An aspartate flanked by two phenylalanines, charge and grease side by side on a helix, is the signature of this site. It belongs to the Mei2-like C-terminal RNA recognition motif domain-containing protein from Perkinsus olseni, and the binder is an antibody Fv. All structures and binding effects here are computed estimates, with no experiment behind them.

Target: MSPIALQTPVAAEIGPTPRGGVTTWMMRNVPSRYTQGELMQEISLAGFEGRFDFFYLPLDRVSMANAGNCFINFTTAEDASEFFDFFAGRVLGRFGSRKVVEVVPAAIQGLPI

Starting Fv: VH: EVKLHQSGAELVNPGASVKISCKAPGYDLIYHVIEWVKQRPGHGLEWIGEIDQLLDETNYNEKFKDKATFTADTSSNTAYMQLSSLTSDDSAVYYCAKSLFFYWGQGTTVTVSS VL: DIELTQSPSSMYASLGERVTITCKASQDIDNKLNWFQQKPGKSPKTLIYHAEFLNDGVPSRFSGSGSGQDYSLIISSLEFEDMGIYYCLQSYEKTWTFGGGTKLELK

The predicted pose of the binder on its target:
């Protein structure tokens, strides 16, 4: 484990840390037909390209459907907060889904613990 | 910190229409779903519907489908709700909100006189 | 539509008292429930999201719990500033629906 190698010290800033400093979200209720590539593309097209450094949508290899939750880590708390503000309560654009995604803090924050 | 700013109070005659505006300085509203909510004394909060310009979609609560119309103007970064054929039952405070109601406007009071 | 039934509709409580407000959904909503506080003359403010997570700036005396159809908002020690009306909202499926509200007044 190399936590220092995975994290760059952030210069001390005056402003408050948005959303309690959360950088890793779990997006819940992902429609089962999304692949990781499709979901990443939709998130990137929403303006988040290059702003996250970890993305994982677990796939049930037997059913070939995703497990309904994806994990995404942002490089800054500000980008993570904007992601929350954009996606909380949104219906994703593919497959005619009526599912409303939810964004909650992941149990493990940051890249590899 | 983003605040949603709504247009001011309205006193209107029955049968008229009113158009309420909602702005979020510092945010491009075209990329955010805007929710609209009605609050009457004794009736709590009622979701009217929402507009999502990014997906080019509007969703209305069936109760308000013939009452409310949502639009937005990208050049002024403003979302609008129009209420038509006003009656005394339409007298209420109306809110805009975004991000699953994490951000609210200050409310717009509409009073329908007789 | 998913109905949310809040209880009680109103209550009186003393400073320092533990207050519990409940919200019952007409179906399982998988913790997709938010709690709001509305003070007189103000717009609603988010307290709790996804049944249990505290929003930024909300005092730690507030907490949320529950699962399935049954959810609770708890104020561990009531303060004067906690007067107002409390609402639950389900975010499981559109149409979005709110509970009927709980008016909390000081005794």
């Amino acid at each position: 484990m190399s936590p220092i190698a995975l994290q760059t010290p952030v210069a001390a800033e005056i402003g408050p840390t948005p959303r309690g400093g959360v950088t890793t979200w779990m997006m819940r209720n992902v429609p089962s037909r999304y692949t990781q590539g499709e979901l990443m593309q939709e998130i990137s097209l929403a303006g988040f390209e290059g702003r996250f450094d970890f993305f994982y949508l677990p796939l049930d290899r037997v059913s070939m459907a995703n497990a309904g939750n994806c994990f995404i880590n942002f490089t800054t708390a500000e980008d993570a907060s904007e992601f929350f503000d954009f996606f909380a309560g949104r219906v994703l654009g593919r497959f005619g889904s009526r599912k409303v995604v939810e964004v909650v803090p992941a149990a493990i924050q940051g890249l590899p613990i | 910190e983003v605040k949603l700013h709504q247009s001011g109070a309205e006193l209107v005659n029955p049968g008229a229409s009113v158009k309420i505006s909602c702005k979020a300085p510092g945010y491009d509203l075209i990329y955010h779903v805007i929710e609209w909510v009605k609050q009457r004394p004794g009736h709590g909060l009622e979701w009217i519907g929402e507009i999502d310009q990014l997906l080019d979609e509007t969703n209305y609560n069936e109760k308000f489908k013939d009452k409310a119309t949502f639009t937005a103007d990208t050049s002024s970064n403003t979302a609008y709700m129009q209420l038509s054929s006003l009656t005394s039952d339409d007298s209420a405070v109306y809110y805009c909100a975004k991000s699953l109601f994490f951000y609210w406007g200050q409310g717009t009071t509409v009073t329908v006189s007789s | 539509d998913i109905e949310l039934t809040q209880s009680p509709s109103s209550m009186y409580a003393s400073l320092g008292e533990r207050v519990t407000i409940t919200c019952k959904a007409s179906q399982d909503i998988d913790n997709k429930l938010n709690w709001f506080q509305q003070k007189p003359g103000k717009s609603p403010k988010t307290l709790i999201y996804h049944a249990e997570f505290l929003n930024d700036g909300v005092p730690s005396r507030f907490s949320g719990s529950g699962s399935g159809q049954d959810y609770s908002l708890i104020i561990s020690s009531l303060e004067f500033e906690d007067m107002g009306i409390y609402y639950c909202l389900q975010s499981y499926e559109k149409t979005w629906t709110f509970g009927g509200g709980t008016k909390l007044e000081l005794k």

Numbering runs sequentially along each chain. Antibody residues are marked heavy or light, and unmarked residues are the target's. Each step is compared with the baseline, the best design so far.

## Step 1: heavy 102

Heavy p.Phe102Leu is predicted to bind more weakly and is dropped. The original CDR-H3 ring rests against Arg19 and Phe84. Leucine may fill that space less well, though the model cannot place the variant reliably.

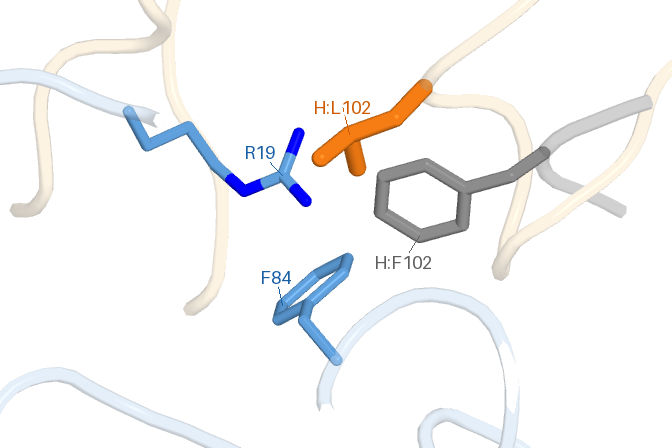
Heavy p.Phe102Leu beside Arg19 and Phe84, with the old side chain gray, the new one orange and target residues blue. In every panel, a dashed line is a polar contact in that particular model; a bond that most other predictions lack is treated as absent in the text.

## Step 2: heavy 33 and 54, light 91

Heavy p.Val33Tyr + heavy p.Leu54Asp + light p.Ser91Leu is predicted to bind far more weakly, so the baseline stands. Heavy Leu54 lies against Phe86, an unpromising neighbor for a carboxylate. The other mutations enlarge residues that only graze Arg90 and Val100. With no dependable pose, blame cannot be assigned.

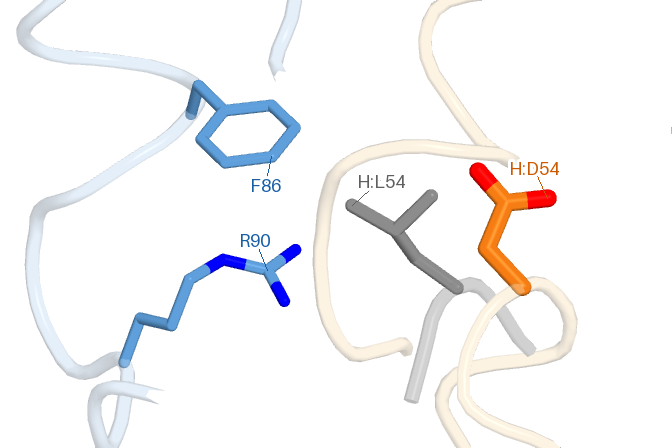
Heavy p.Leu54Asp overlaid on the baseline pose, with Phe86 and Arg90.

## Step 3: heavy 27 and 102, light 53

With heavy p.Tyr27Leu + heavy p.Phe102Leu + light p.Phe53Ser, predicted binding is far weaker, and the set is discarded. Three rings go: one brushing Asp85, one against Arg19 and Phe84, and one covering Val104 and Pro105. The pose is uncertain, but lost packing plausibly compounds the cost seen in step 1.

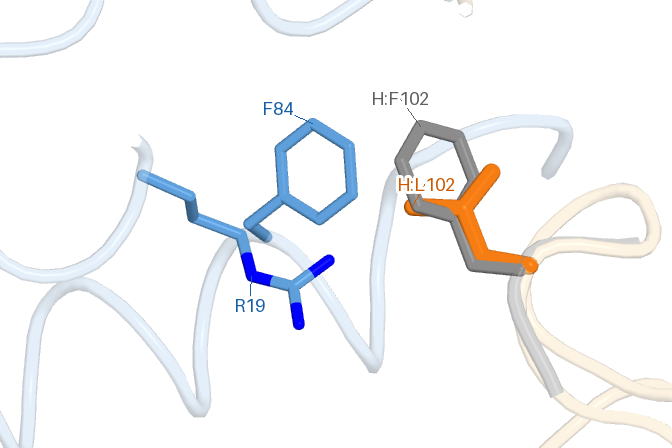
Heavy p.Phe102Leu with Arg19 and Phe84.

## Step 4: heavy 32

Heavy p.His32Tyr is predicted to bind more tightly and becomes the baseline. The CDR-H1 histidine packs against Asp85, whereas tyrosine also reaches Phe86. The longer aromatic side chain probably helps by covering more of the helix.

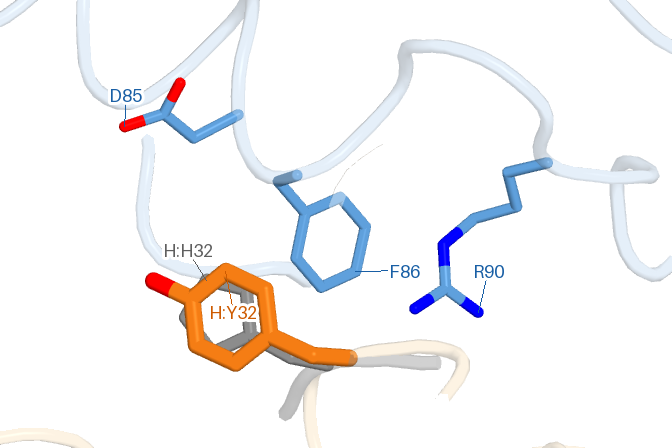
Heavy p.His32Tyr with Asp85, Phe86 and Arg90.

## Step 5: light 50 and 56

Light p.His50Lys + light p.Asp56Thr is predicted to bind far more weakly and is rejected. In CDR-L2, light His50 hydrogen-bonds to Arg28 and Glu102, while light Asp56 bonds to the backbone of Arg19 and Gly20. Lysine could repel Arg28, and threonine removes a negative charge beside Arg19, but no trustworthy pose emerges to check either idea.

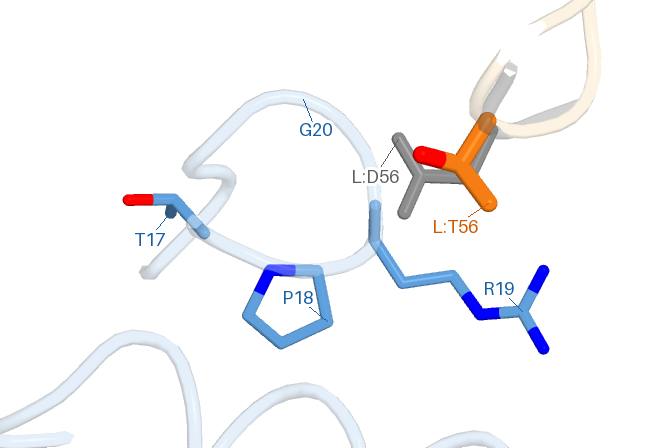
Light p.Asp56Thr overlaid on the baseline pose, with Thr17, Pro18, Arg19 and Gly20.

## Step 6: heavy 102

Heavy p.Phe102Ile leaves predicted binding about the same and is not adopted. Isoleucine keeps the Phe84 contact but not the Arg19 one, and light Asp56 loses its bond to Gly20. A ring therefore seems optional. The contacts do not explain why isoleucine fares better than leucine did.

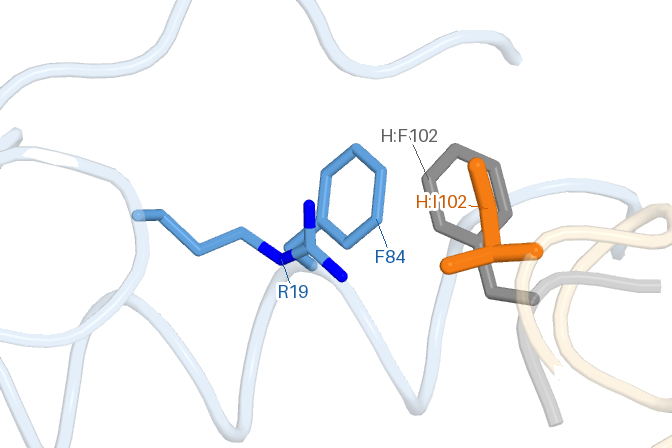
Heavy p.Phe102Ile with Arg19 and Phe84.

## Step 7: heavy 103

For heavy p.Tyr103Pro, the prediction is far weaker binding, and tyrosine stays. It hydrogen-bonds to both Arg19 and Asp85, linking a target loop to the helix. Proline cannot make those bonds and may distort CDR-H3, although its placement is unresolved.

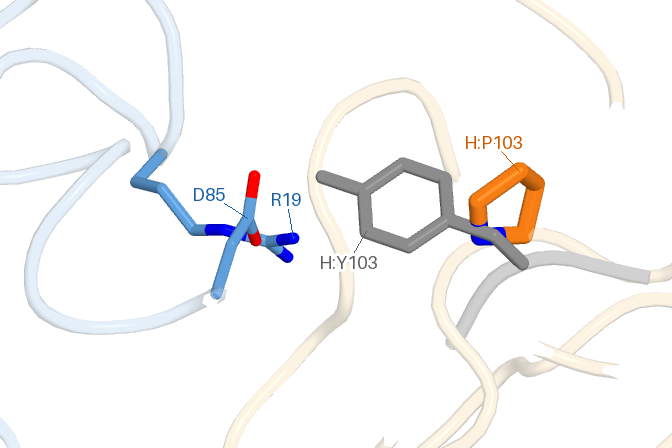
Heavy p.Tyr103Pro overlaid on the baseline pose, with Arg19 and Asp85.

## Step 8: heavy 103

Heavy p.Tyr103Lys is predicted to bind more weakly and is also dropped. Despite its complementary charge, lysine hardly reaches Asp85. Both tyrosine hydrogen bonds disappear, and light Asn55 and light Asp56 let go of Arg19. The tyrosine may hold that arginine in place for the light chain.

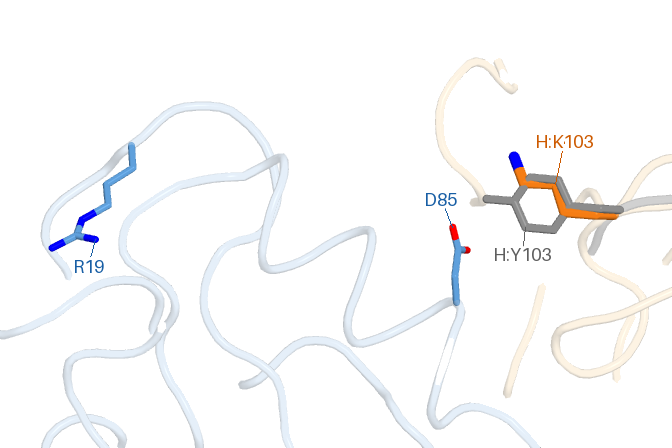
Heavy p.Tyr103Lys with Arg19 and Asp85.

## Step 9: heavy 31 and 32, light 53

Heavy p.Tyr31Asp + heavy p.Tyr32His + light p.Phe53Tyr is predicted to bind far more weakly and goes no further. It undoes step 4 and replaces another ring on Phe86 with a charge, while adding a hydroxyl near Val104 and Pro105. Uncovering Phe86 is a plausible cause, but the modeled complex is too uncertain to tell.

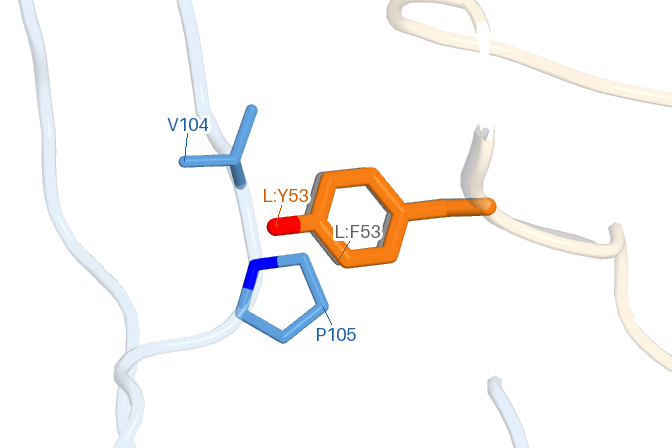
Light p.Phe53Tyr overlaid on the baseline pose, with Val104 and Pro105.

## Step 10: heavy 32, 54 and 55

Heavy p.Tyr32Ile + heavy p.Leu54Ile + heavy p.Leu55Pro gives far weaker predicted binding and is set aside. The original residues cover Asp85, Phe86 and Val91. Beta-branching and proline could reshape both loops despite their hydrophobicity, though no convincing pose confirms this.

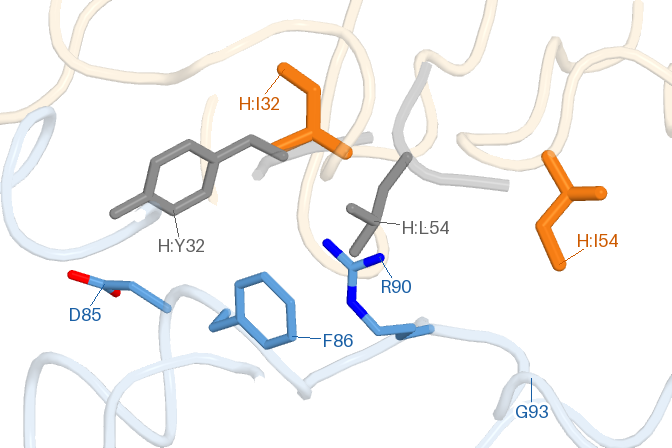
Heavy p.Tyr32Ile + heavy p.Leu54Ile with Asp85, Phe86, Arg90 and Gly93.

## Step 11: heavy 99 and 102

Heavy p.Ser99Gly + heavy p.Phe102Ile is predicted to bind far more weakly, leaving the baseline unchanged. Heavy Ser99 hydrogen-bonds to the Asp85 backbone, whereas glycine merely skims Ala88. Isoleucine still meets Phe84 and was neutral alone, so suspicion falls on the missing hydroxyl or added loop flexibility.

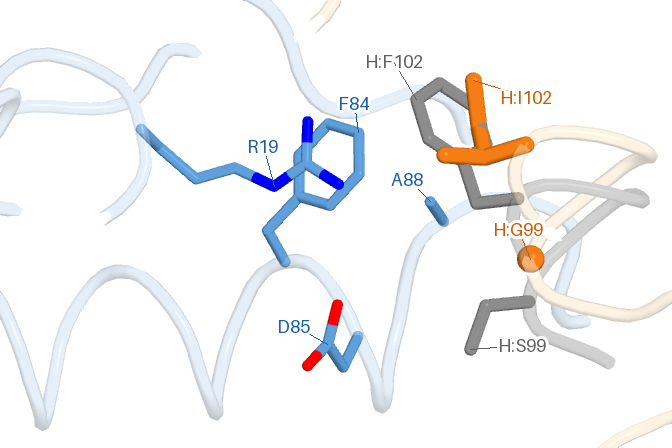
Heavy p.Ser99Gly + heavy p.Phe102Ile with Arg19, Phe84, Asp85 and Ala88.

## Step 12: heavy 31 and 57

Heavy p.Tyr31Asn + heavy p.Glu57Asp is predicted to bind more tightly, and both carry forward. Asparagine preserves the Phe86 packing and the backbone hydrogen bond to Arg90. In CDR-H2, glutamate has no stable partner, but the shorter aspartate forms a salt bridge with Arg98, which heavy Asn59 now also engages. That new anchor may explain the gain, though neither mutation is tested alone.

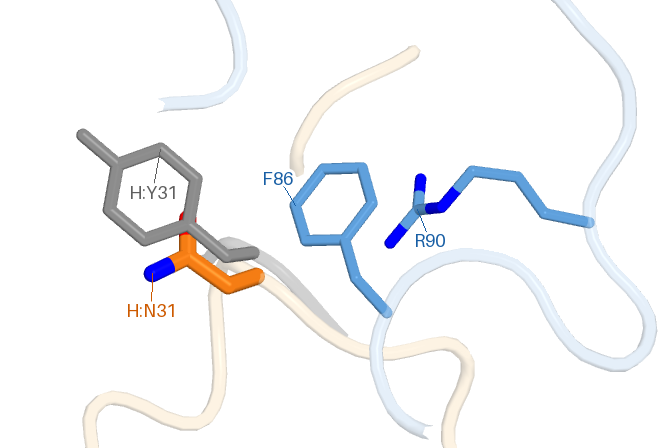
Heavy p.Tyr31Asn with Phe86 and Arg90.

## Step 13: heavy 52 and 102, light 53

Tighter binding is predicted for heavy p.Asp52Leu + heavy p.Phe102Ile + light p.Phe53Tyr, the new baseline. Heavy Leu52 trades a salt bridge with Arg90 for hydrophobic contact with Val91. Heavy Ile102 stays on Phe84, and light Tyr53 on Val104 and Pro105.

The pose also shifts. Heavy Val2 and heavy Tyr27 settle on Asp85, the latter also on Phe86, while heavy Asn31 loses its earlier contacts and heavy Tyr32 leaves Asp85. The benefit may come from this overall refit.

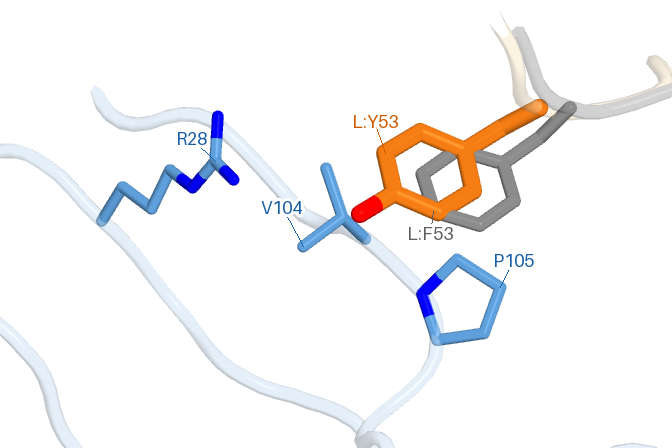
Light p.Phe53Tyr with Arg28, Val104 and Pro105.

## Step 14: heavy 99 and 100

Heavy p.Ser99Gln + heavy p.Leu100Phe is predicted to bind far more weakly and is not kept. Glutamine retains the serine's current bond to the Ala88 backbone and adds one to the Asp85 backbone. Phenylalanine presses on Gly89, Val100 and Glu102, where leucine makes little contact. However, heavy Val2, heavy Tyr32 and heavy Leu54 lose packing, suggesting that central bulk pries the surroundings apart.

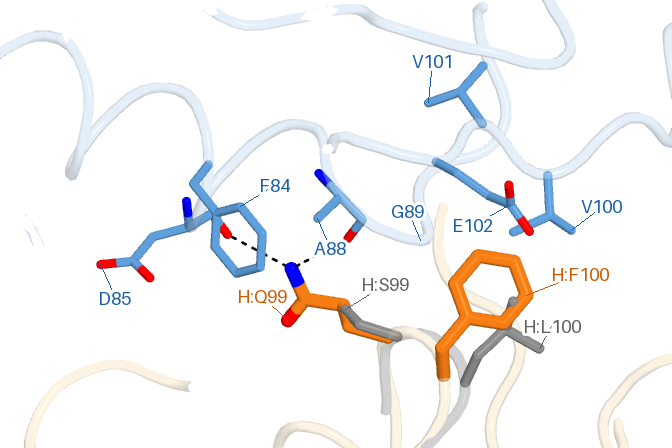
Heavy p.Ser99Gln + heavy p.Leu100Phe with Phe84, Asp85, Ala88, Gly89, Val100, Val101 and Glu102.

## Step 15: heavy 53, light 52

Heavy p.Gln53Pro + light p.Glu52Gln is predicted to bind more weakly and is dropped. Neither position touches the target consistently, before or after, yet light Asp56 loses its bond to the Arg19 backbone. The effect is presumably indirect.

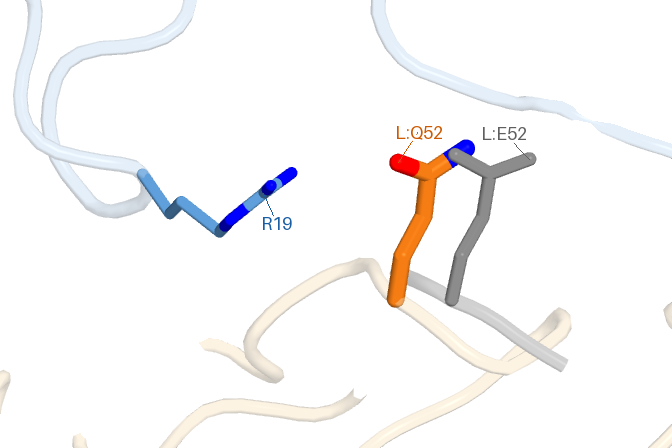
Light p.Glu52Gln with Arg19.

## Step 16: heavy 33 and 55, light 31

Predicted binding is essentially unchanged by heavy p.Val33Phe + heavy p.Leu55Asn + light p.Asn31Asp, so the baseline holds. Heavy Phe33 gains packing on Val91 and Val100, but heavy Asn55 gives up most of the leucine's contact with Gly96 and Arg98. Light 31 stays uninvolved. Elsewhere, heavy Leu100 gains Glu102 as heavy Tyr27 loses Phe86 and heavy Leu54 loses Val91. The changes appear to cancel.

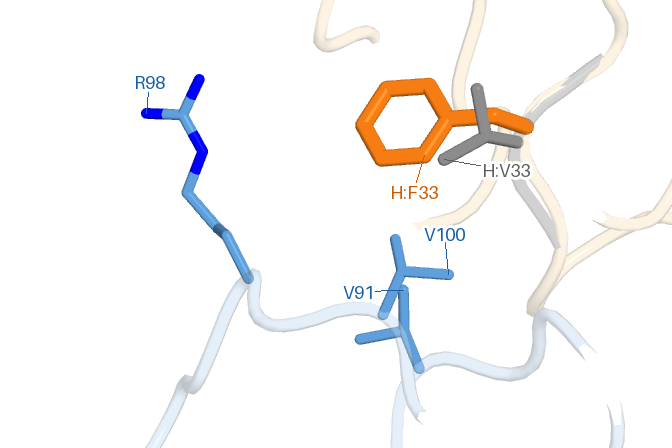
Heavy p.Val33Phe with Val91, Arg98 and Val100.

## What the target wants

The best design comes from step 13 and is predicted to bind far more tightly than the start, with a confidently modeled interface. It carries heavy p.Tyr31Asn + p.His32Tyr + p.Asp52Leu + p.Glu57Asp + p.Phe102Ile, together with light p.Phe53Tyr.

Final Fv: VH: EVKLHQSGAELVNPGASVKISCKAPGYDLINYVIEWVKQRPGHGLEWIGEILQLLDDTNYNEKFKDKATFTADTSSNTAYMQLSSLTSDDSAVYYCAKSLFIYWGQGTTVTVSS VL: DIELTQSPSSMYASLGERVTITCKASQDIDNKLNWFQQKPGKSPKTLIYHAEYLNDGVPSRFSGSGSGQDYSLIISSLEFEDMGIYYCLQSYEKTWTFGGGTKLELK

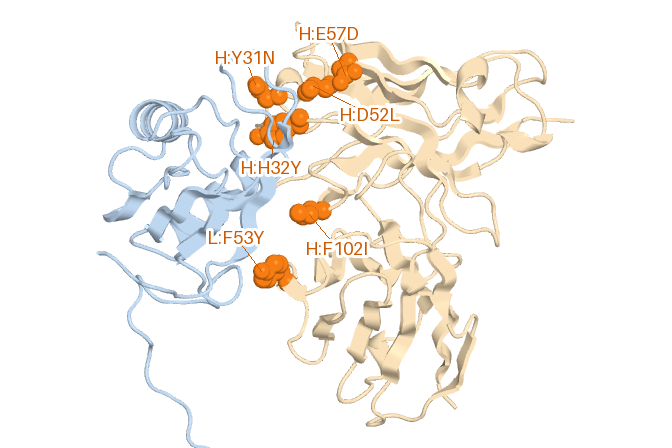
The final complex, target pale blue and binder pale orange, with side chains changed from the start as orange spheres.

The predictions favor covering the helix with tyrosines at heavy 27 and 32 and isoleucine or phenylalanine at heavy 102. Heavy Tyr103 should bridge Asp85 and Arg19, and heavy 99 is best left as serine, small but able to bond to backbone.

Along the neighboring loop, the favored arrangement has heavy Asn31 and heavy Tyr32 hydrogen-bonding to Arg90, leucines at heavy 52 and 54 on Val91, and heavy Asp57 paired with Arg98. Light His50 and an aromatic at light 53 cover the Val104 and Pro105 patch, while light Lys32 pairs with Glu102 and light Asp56 holds Arg19.

The models argue against leucine at heavy 102 and against replacing heavy Tyr103. On evidence from combined mutations, they also disfavor glycine at heavy 99, extra bulk at heavy 99 and 100, prolines in CDR-H2, and acidic residues against Phe86.